The binder covered a broad, largely helical surface of a tetratricopeptide repeat family protein from Carnobacterium maltaromaticum, where leucines, isoleucines and aromatic rings lay among charged side chains. It was a 68-residue minibinder of two helices joined by a loop. All structures and binding effects described here were calculated, and only experiments could confirm them.

Target sequence: MNSNYNSAIFNQVKLLCATYKHKEAHDLLVKEIDVKKLEKSYEIKKYHYYLGLTELIANKNFTEAHYYFNLVLSDKSESHIELIDVLATKGVGIAYVLNFDLNKALTYYEKALSQLEELIENLGEIKDSVDITSVYFNSAKFYS

Starting binder: DDDRRERKRERFIKAFTRSDAAIQDAFDDYKDDDGSDIDDLRRLLRHLFRALLKYLVKAWEDEDDDDD

Modelled complex:
Amino acid sequence: MNSNYNSAIFNQVKLLCATYKHKEAHDLLVKEIDVKKLEKSYEIKKYHYYLGLTELIANKNFTEAHYYFNLVLSDKSESHIELIDVLATKGVGIAYVLNFDLNKALTYYEKALSQLEELIENLGEIKDSVDITSVYFNSAKFYS
Amino acid sequence: DDDRRERKRERFIKAFTRSDAAIQDAFDDYKDDDGSDIDDLRRLLRHLFRALLKYLVKAWEDEDDDDD
Repeated sequence: MNSNYNSAIFNQVKLLCATYKHKEAHDLLVKEIDVKKLEKSYEIKKYHYYLGLTELIANKNFTEAHYYFNLVLSDKSESHIELIDVLATKGVGIAYVLNFDLNKALTYYEKALSQLEELIENLGEIKDSVDITSVYFNSAKFYS
Repeated sequence: DDDRRERKRERFIKAFTRSDAAIQDAFDDYKDDDGSDIDDLRRLLRHLFRALLKYLVKAWEDEDDDDD
């Protein structure tokens, strides 16, 4: 199983979630992705993010969702914040919205916004210091 | 009561799902590098985050103010 296949599965999971088919997204994710064979940090983080998201929405497993989002956030393989980290923090926020705790939800949304600002600042610094196309060309294709 | 809570959850899920998709699409568009400006990405993402926040607060208030 190669990373092009994993990328296609993750894109399909994303589309199923976007069309409110979180149960199908969960089933596809666990059926088609063997987490033990994932080698790239961003694939492992995507897996845990979508596992958390689909557990939260399809199965209402708040404890499991929170655990999976924290697996994303505790992964320090990258030296800078990534989009998936922002999405995981936002995911914790939605867990609190669905549990009718708006105050905690707002706390996590403010944290996610702060992480987003850090992510954008890092992207700007990379663009200023090097030809960003030559450094991130292959990685950018996998993240889409 | 339970029906009201479930409808509210459905509205929150829809709002979150649209926001999540839009955020990911904005990043995908930037990474496809059609000459996109980082400041345009920043403005769009801030807008999407704050729009979701504003929506969630209003949806929460509508629950509290349904009897208006």

Each mutant was built on the baseline, the best design up to that point, and compared with it. Mutations were carried forward only when a mutant became the new baseline.

The first mutant had isoleucine in place of Leu41 and tyrosine in place of Arg42, and its predicted binding was much weaker. In the second helix, Leu41 had grazed target Leu123 and Arg42 had rested on target Ile120. The mutant could not be placed reliably on the target, so neither mutation could be singled out.

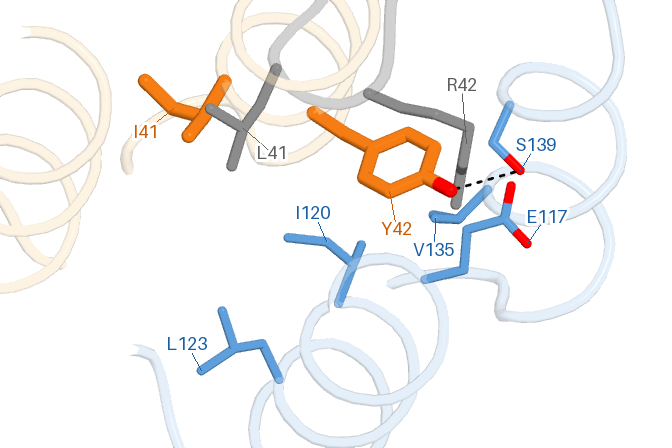
Isoleucine in place of Leu41 and tyrosine in place of Arg42 near target Ile120 and Leu123, with old side chains gray, new ones orange and target residues blue. Here and below, any dashes link polar atoms that lie close in one sampled model; only those that persist from model to model count as bonds in the text.

With methionine in place of Arg9 and alanine in place of Arg46, the modelled interaction got weaker. Met9, in the first helix, still touched target Leu98 but lost arginine's hydrogen bond to that backbone and its contact with target Phe100. Ala46 gave up a salt bridge to target Glu117, and binder Glu6 lost one to target Lys60. These polar losses probably outweighed a new contact between binder Phe12 and target Ile94.

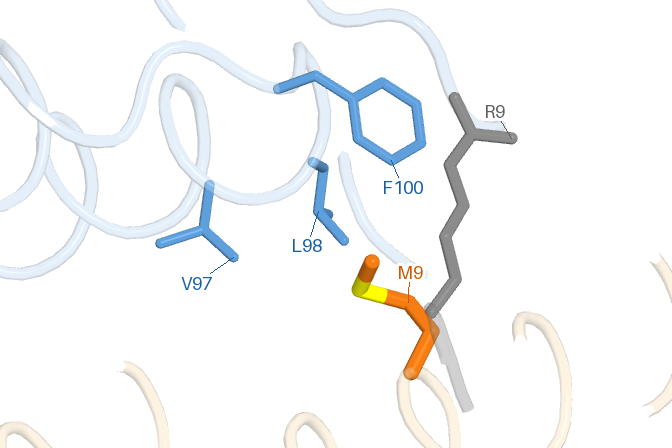
Methionine in place of Arg9, beside target Val97, Leu98 and Phe100.

Glycine in place of Asp33 weakened predicted binding. Neither residue made lasting contact with the target from this loop position, although binder Ile23 came away from target Lys90. Glycine may have loosened the loop, but the contacts offered no clear explanation.

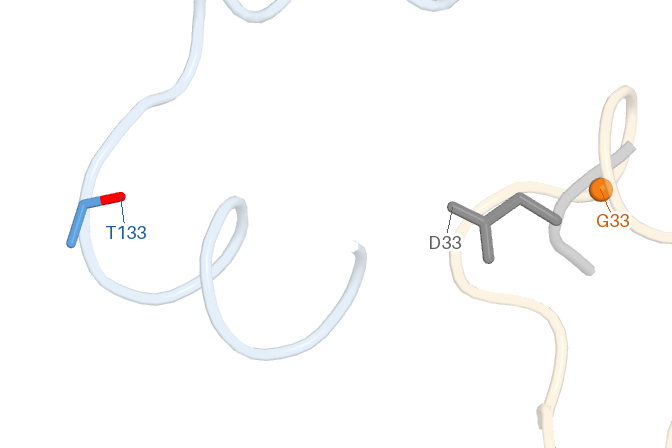
Glycine in place of Asp33, with target Thr133.

Leucine in place of Arg5, together with arginine in place of Tyr30, made the modelled interaction far weaker. The original residues had lain against target Phe100 and Leu123, respectively, at opposite ends of the first helix. Disturbing both ends may have been too much, though no dependable bound structure emerged to show this.

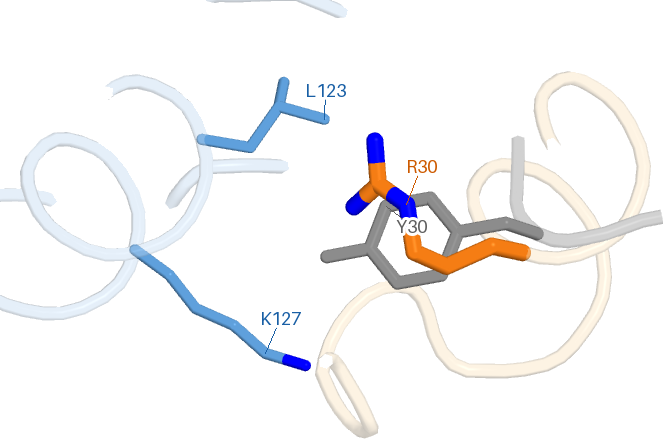
Arginine in place of Tyr30, laid onto the earlier pose near target Leu123 and Lys127.

Tyrosine in place of Phe27 left predicted binding about the same. The ring still met target Leu83, Leu119 and Leu123, so this hydrophobic patch apparently tolerated a hydroxyl. Binder Tyr30 gained a backbone hydrogen bond with target Lys127, without evident benefit.

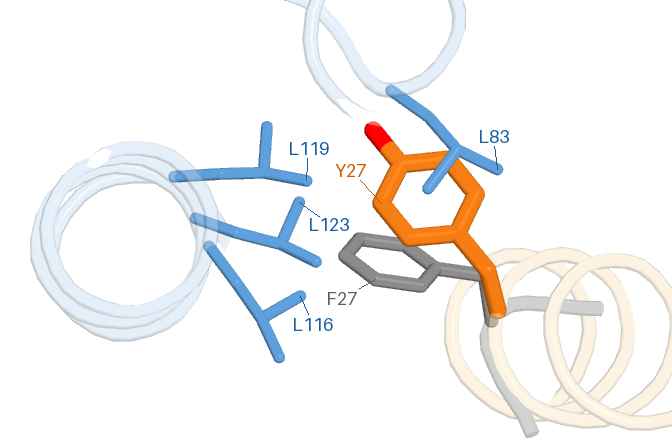
Tyrosine in place of Phe27, among target Leu83, Leu119 and Leu123.

For aspartate in place of Gln24, predicted binding was weaker. Glutamine had hydrogen-bonded to target Tyr50 and lain against target Lys14 and Leu87, whereas aspartate only brushed that lysine. The shorter, charged side chain probably lacked the reach for these partners and suited the leucine poorly.

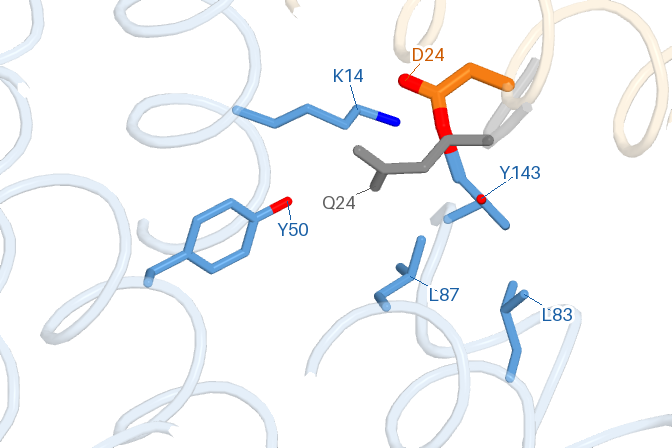
Aspartate in place of Gln24, with target Lys14, Tyr50 and Leu87.

The modelled interaction got stronger with leucine in place of Lys8 and aspartate in place of Ser19, and this mutant became the baseline. Leu8 kept the contact with target Phe100, offering the ring a fully nonpolar partner. Asp19 turned serine's hydrogen bond with target Lys90 into a salt bridge. Either could have helped, even though the binder shifted and shed contacts with target Leu119 and Ile120.

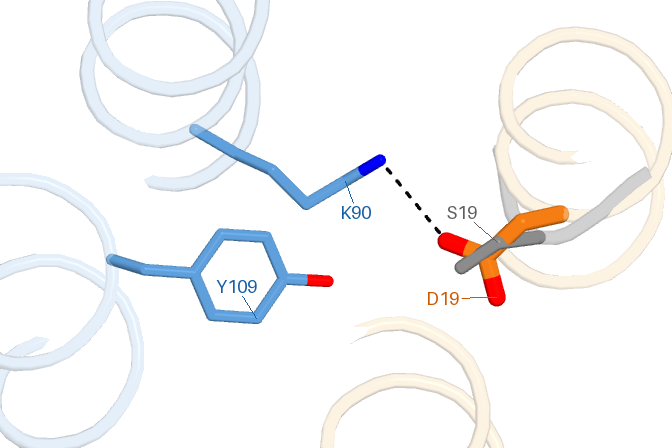
Aspartate in place of Ser19, near target Lys90 and Tyr109.

Histidine in place of Phe16 and tryptophan in place of Phe27 gave weaker predicted binding. His16 hydrogen-bonded to target Lys90 and kept target Ile94, but left target Leu53 and Ile57. Trp27 added target Leu119 to its neighbours. The smaller, more polar ring at 16 was a plausible cause, but the binder also moved, breaking the salt bridge from its Glu6 to target Lys60.

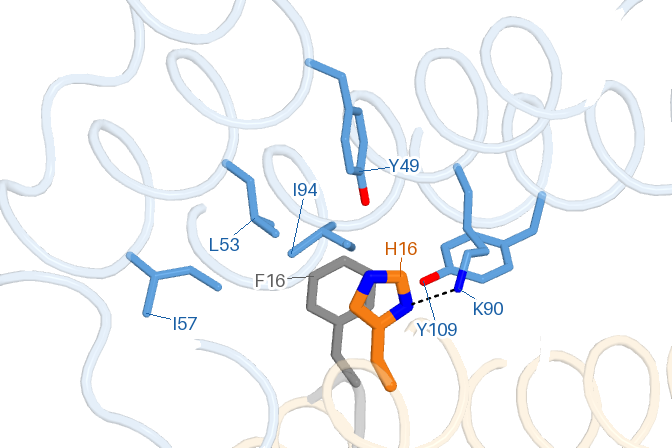
Histidine in place of Phe16, with target Leu53, Ile57, Lys90 and Ile94.

Tyrosine in place of Phe16 strengthened the modelled interaction and was carried into the baseline. Like phenylalanine, it sat against target Leu53, Ile57 and Ile94. The binder settled differently, perhaps into a better fit, but no new contact accounted for the gain.

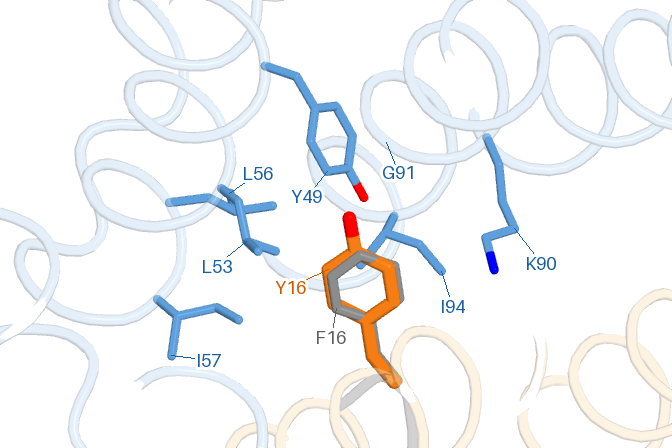
Tyrosine in place of Phe16, among target Leu53, Ile57 and Ile94.

With lysine in place of both Asp34 and Ile38, predicted binding was stronger, and both mutations joined the baseline. Lys34 skimmed target Val130 from the loop, where aspartate had made no lasting contact. Lys38, in the second helix, lay on target Leu123 as isoleucine had. Elsewhere, binder Arg50 formed a salt bridge with target Glu117, binder Lys14 hydrogen-bonded to the backbone of target Ser144, and binder Tyr16 reached target Lys90. The added positive charge may also have suited the target's acidic Glu125 and Asp128.

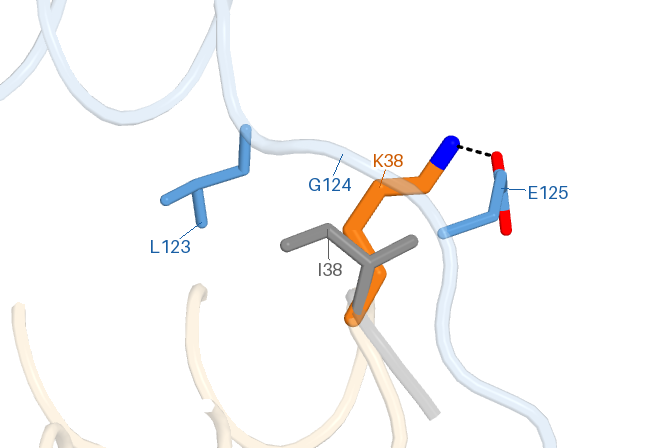
Lysine in place of Ile38 near target Leu123, Gly124 and Glu125, with the old binder laid onto the new pose.

Methionine in place of Tyr16 and glutamine in place of Ala51 weakened predicted binding sharply. Met16 retained only target Ile94, losing Leu53, Ile57 and Lys90. Ala51 had lightly touched target Ser139 and Tyr143, while glutamine held on to nothing. The binder shifted, and its Leu8 and Arg9 lost their holds on target Phe100 and the Leu98 backbone, respectively. A flexible chain probably filled the site at 16 less well than a ring, though Gln51 may have contributed.

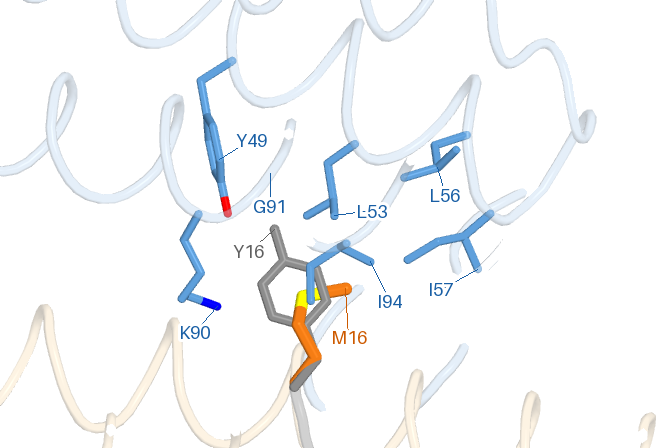
Methionine in place of Tyr16, with target Leu53, Ile57, Lys90 and Ile94.

The modelled interaction barely changed with glutamine in place of Thr17 and phenylalanine in place of Glu63. Gln17 stayed against target Tyr20 and His22 but left target Ala18. Position 63, late in the second helix, remained clear of the target, so the new ring had no partner there.

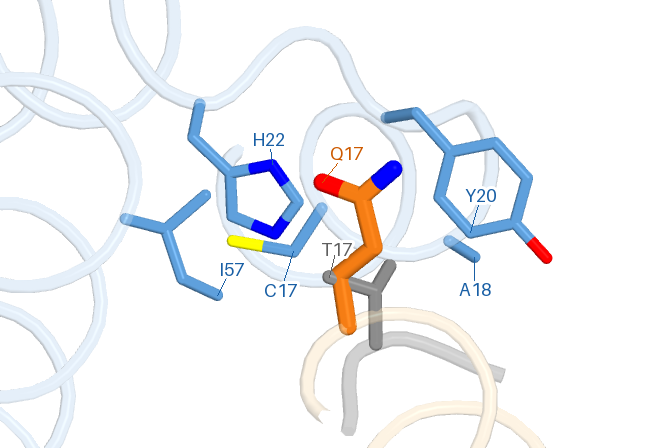
Glutamine in place of Thr17, near target Ala18, Tyr20 and His22.

Glycine in place of Arg18 and asparagine in place of Ser36 made predicted binding much weaker. Arg18 had lain on target Phe142 and hydrogen-bonded to its backbone, while Ser36, in the loop, had touched target Ile132. Neither replacement kept these contacts, and binder Asp19 lost its packing against target Tyr143. Glycine may also have destabilized the first helix.

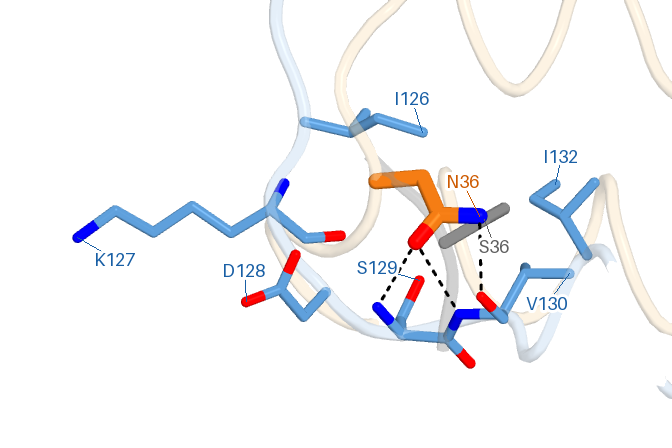
Asparagine in place of Ser36, near target Ser129, Val130 and Ile132.

A mutant with histidine in place of Leu44 and leucine in place of His47 had a weaker modelled interaction. Along the second helix, position 44 moved from target Ile132 to Val135, while position 47 stayed on target Tyr136. A polar ring may have suited those aliphatic residues less than leucine did. Binder Lys14 also lost hydrogen bonds with target Tyr20 and Ser144.

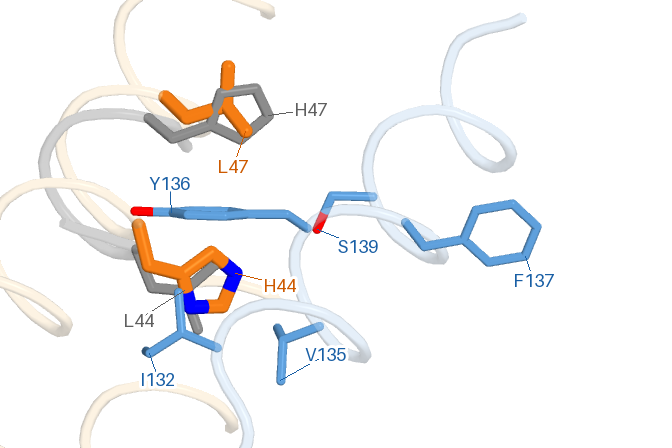
Histidine in place of Leu44 and leucine in place of His47, with target Ile132, Val135 and Tyr136.

Serine in place of Ile13, combined with glutamine in place of Thr17, left predicted binding roughly level. Ser13 kept target Ile57 but lost Leu98, while Gln17 hydrogen-bonded to target His22. The binder shifted, gaining a salt bridge from its Glu10 to target Lys60 and losing the hydrogen bond from its Arg18 to target Phe142. Gains and losses seemed to balance.

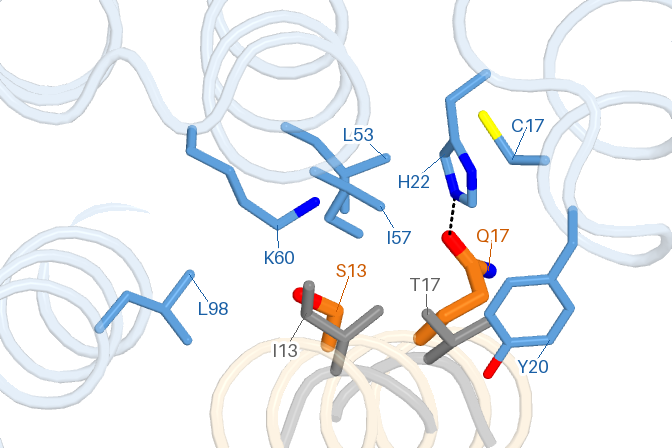
Serine in place of Ile13 and glutamine in place of Thr17, with target His22, Ile57 and Leu98.

With isoleucine in place of Phe12 and tyrosine in place of Leu45, the modelled interaction got far weaker. Phe12 had covered target Val97 and Leu98, and Leu45 had met target Leu116. Removing one ring and crowding in another could have spoiled both fits, but the mutant's placement was too uncertain to tell.

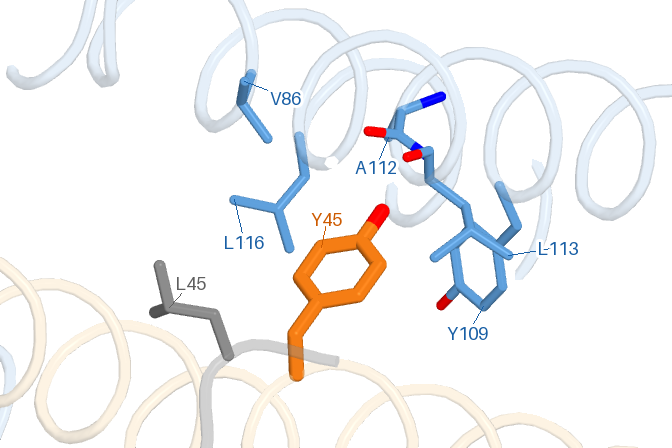
Tyrosine in place of Leu45, near target Val86, Leu113 and Leu116.

Glutamate in place of Asp20 and asparagine in place of Asp33 made little difference to predicted binding. The longer acid kept the hydrogen bond to target Tyr49 and also leaned on that residue. Asn33 lost only faint contacts with target Lys127 and Asp128.

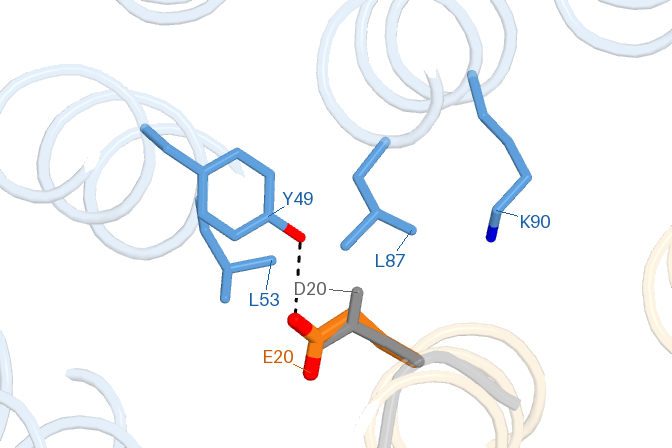
Glutamate in place of Asp20, with target Tyr49, Leu53 and Lys90.

On its own, glutamine in place of Thr17 left the modelled interaction essentially unchanged. It again traded away target Ala18 while keeping Tyr20 and His22. Binder Lys14 let go of target Tyr20 and binder Tyr16 reached target Leu56, which suggested an even exchange.

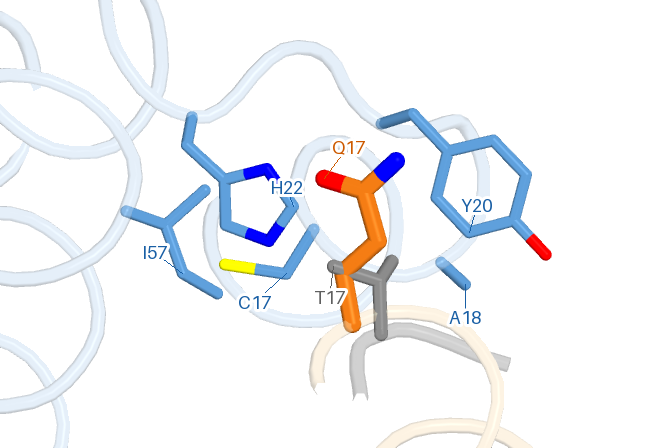
Glutamine in place of Thr17, beside target Cys17, Ala18, Tyr20 and His22.

The best design carried leucine in place of Lys8, tyrosine in place of Phe16, aspartate in place of Ser19, and lysine in place of Asp34 and Ile38. Its predicted binding was much stronger than that of the starting binder, and its interface was modelled with confidence.

Final binder: DDDRRERLRERFIKAYTRDDAAIQDAFDDYKDDKGSDKDDLRRLLRHLFRALLKYLVKAWEDEDDDDD

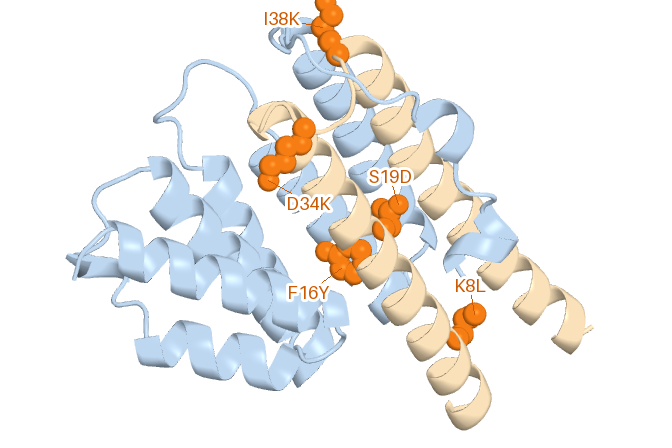
The whole final complex, with the target pale blue, the binder pale orange and side chains that differ from the start as orange spheres.

Overall, the predictions favored a large aromatic ring at binder position 16, preferably tyrosine, against target Leu53, Ile57 and Ile94. Further hydrophobic cover came from binder Leu8 and Trp60 on target Phe100, Phe12 on target Val97 and Leu98, Phe27 on target Leu83 and Leu123, Leu44 on target Ile132, and Leu45 and Phe49 on target Leu116.

Around these, the favored design matched charges, with binder Asp19 facing target Lys90 and binder Arg46 and Arg50 facing target Glu117, and it had lysines at 34 and 38. Long polar side chains supplied hydrogen bonds: binder Arg9 and Arg18 to the target backbone, and Gln24 to target Tyr50. Position 17 accepted threonine or glutamine, 20 either acid, and 27 phenylalanine or tyrosine.

The predictions argued against aspartate at binder position 24 and glycine at 33. Less certainly, because the mutations came in pairs, they also discouraged histidine or methionine at 16, removing the arginines at 5, 9, 18, 42 or 46, and reshaping the hydrophobic side chains at 12, 30, 41, 44 or 45.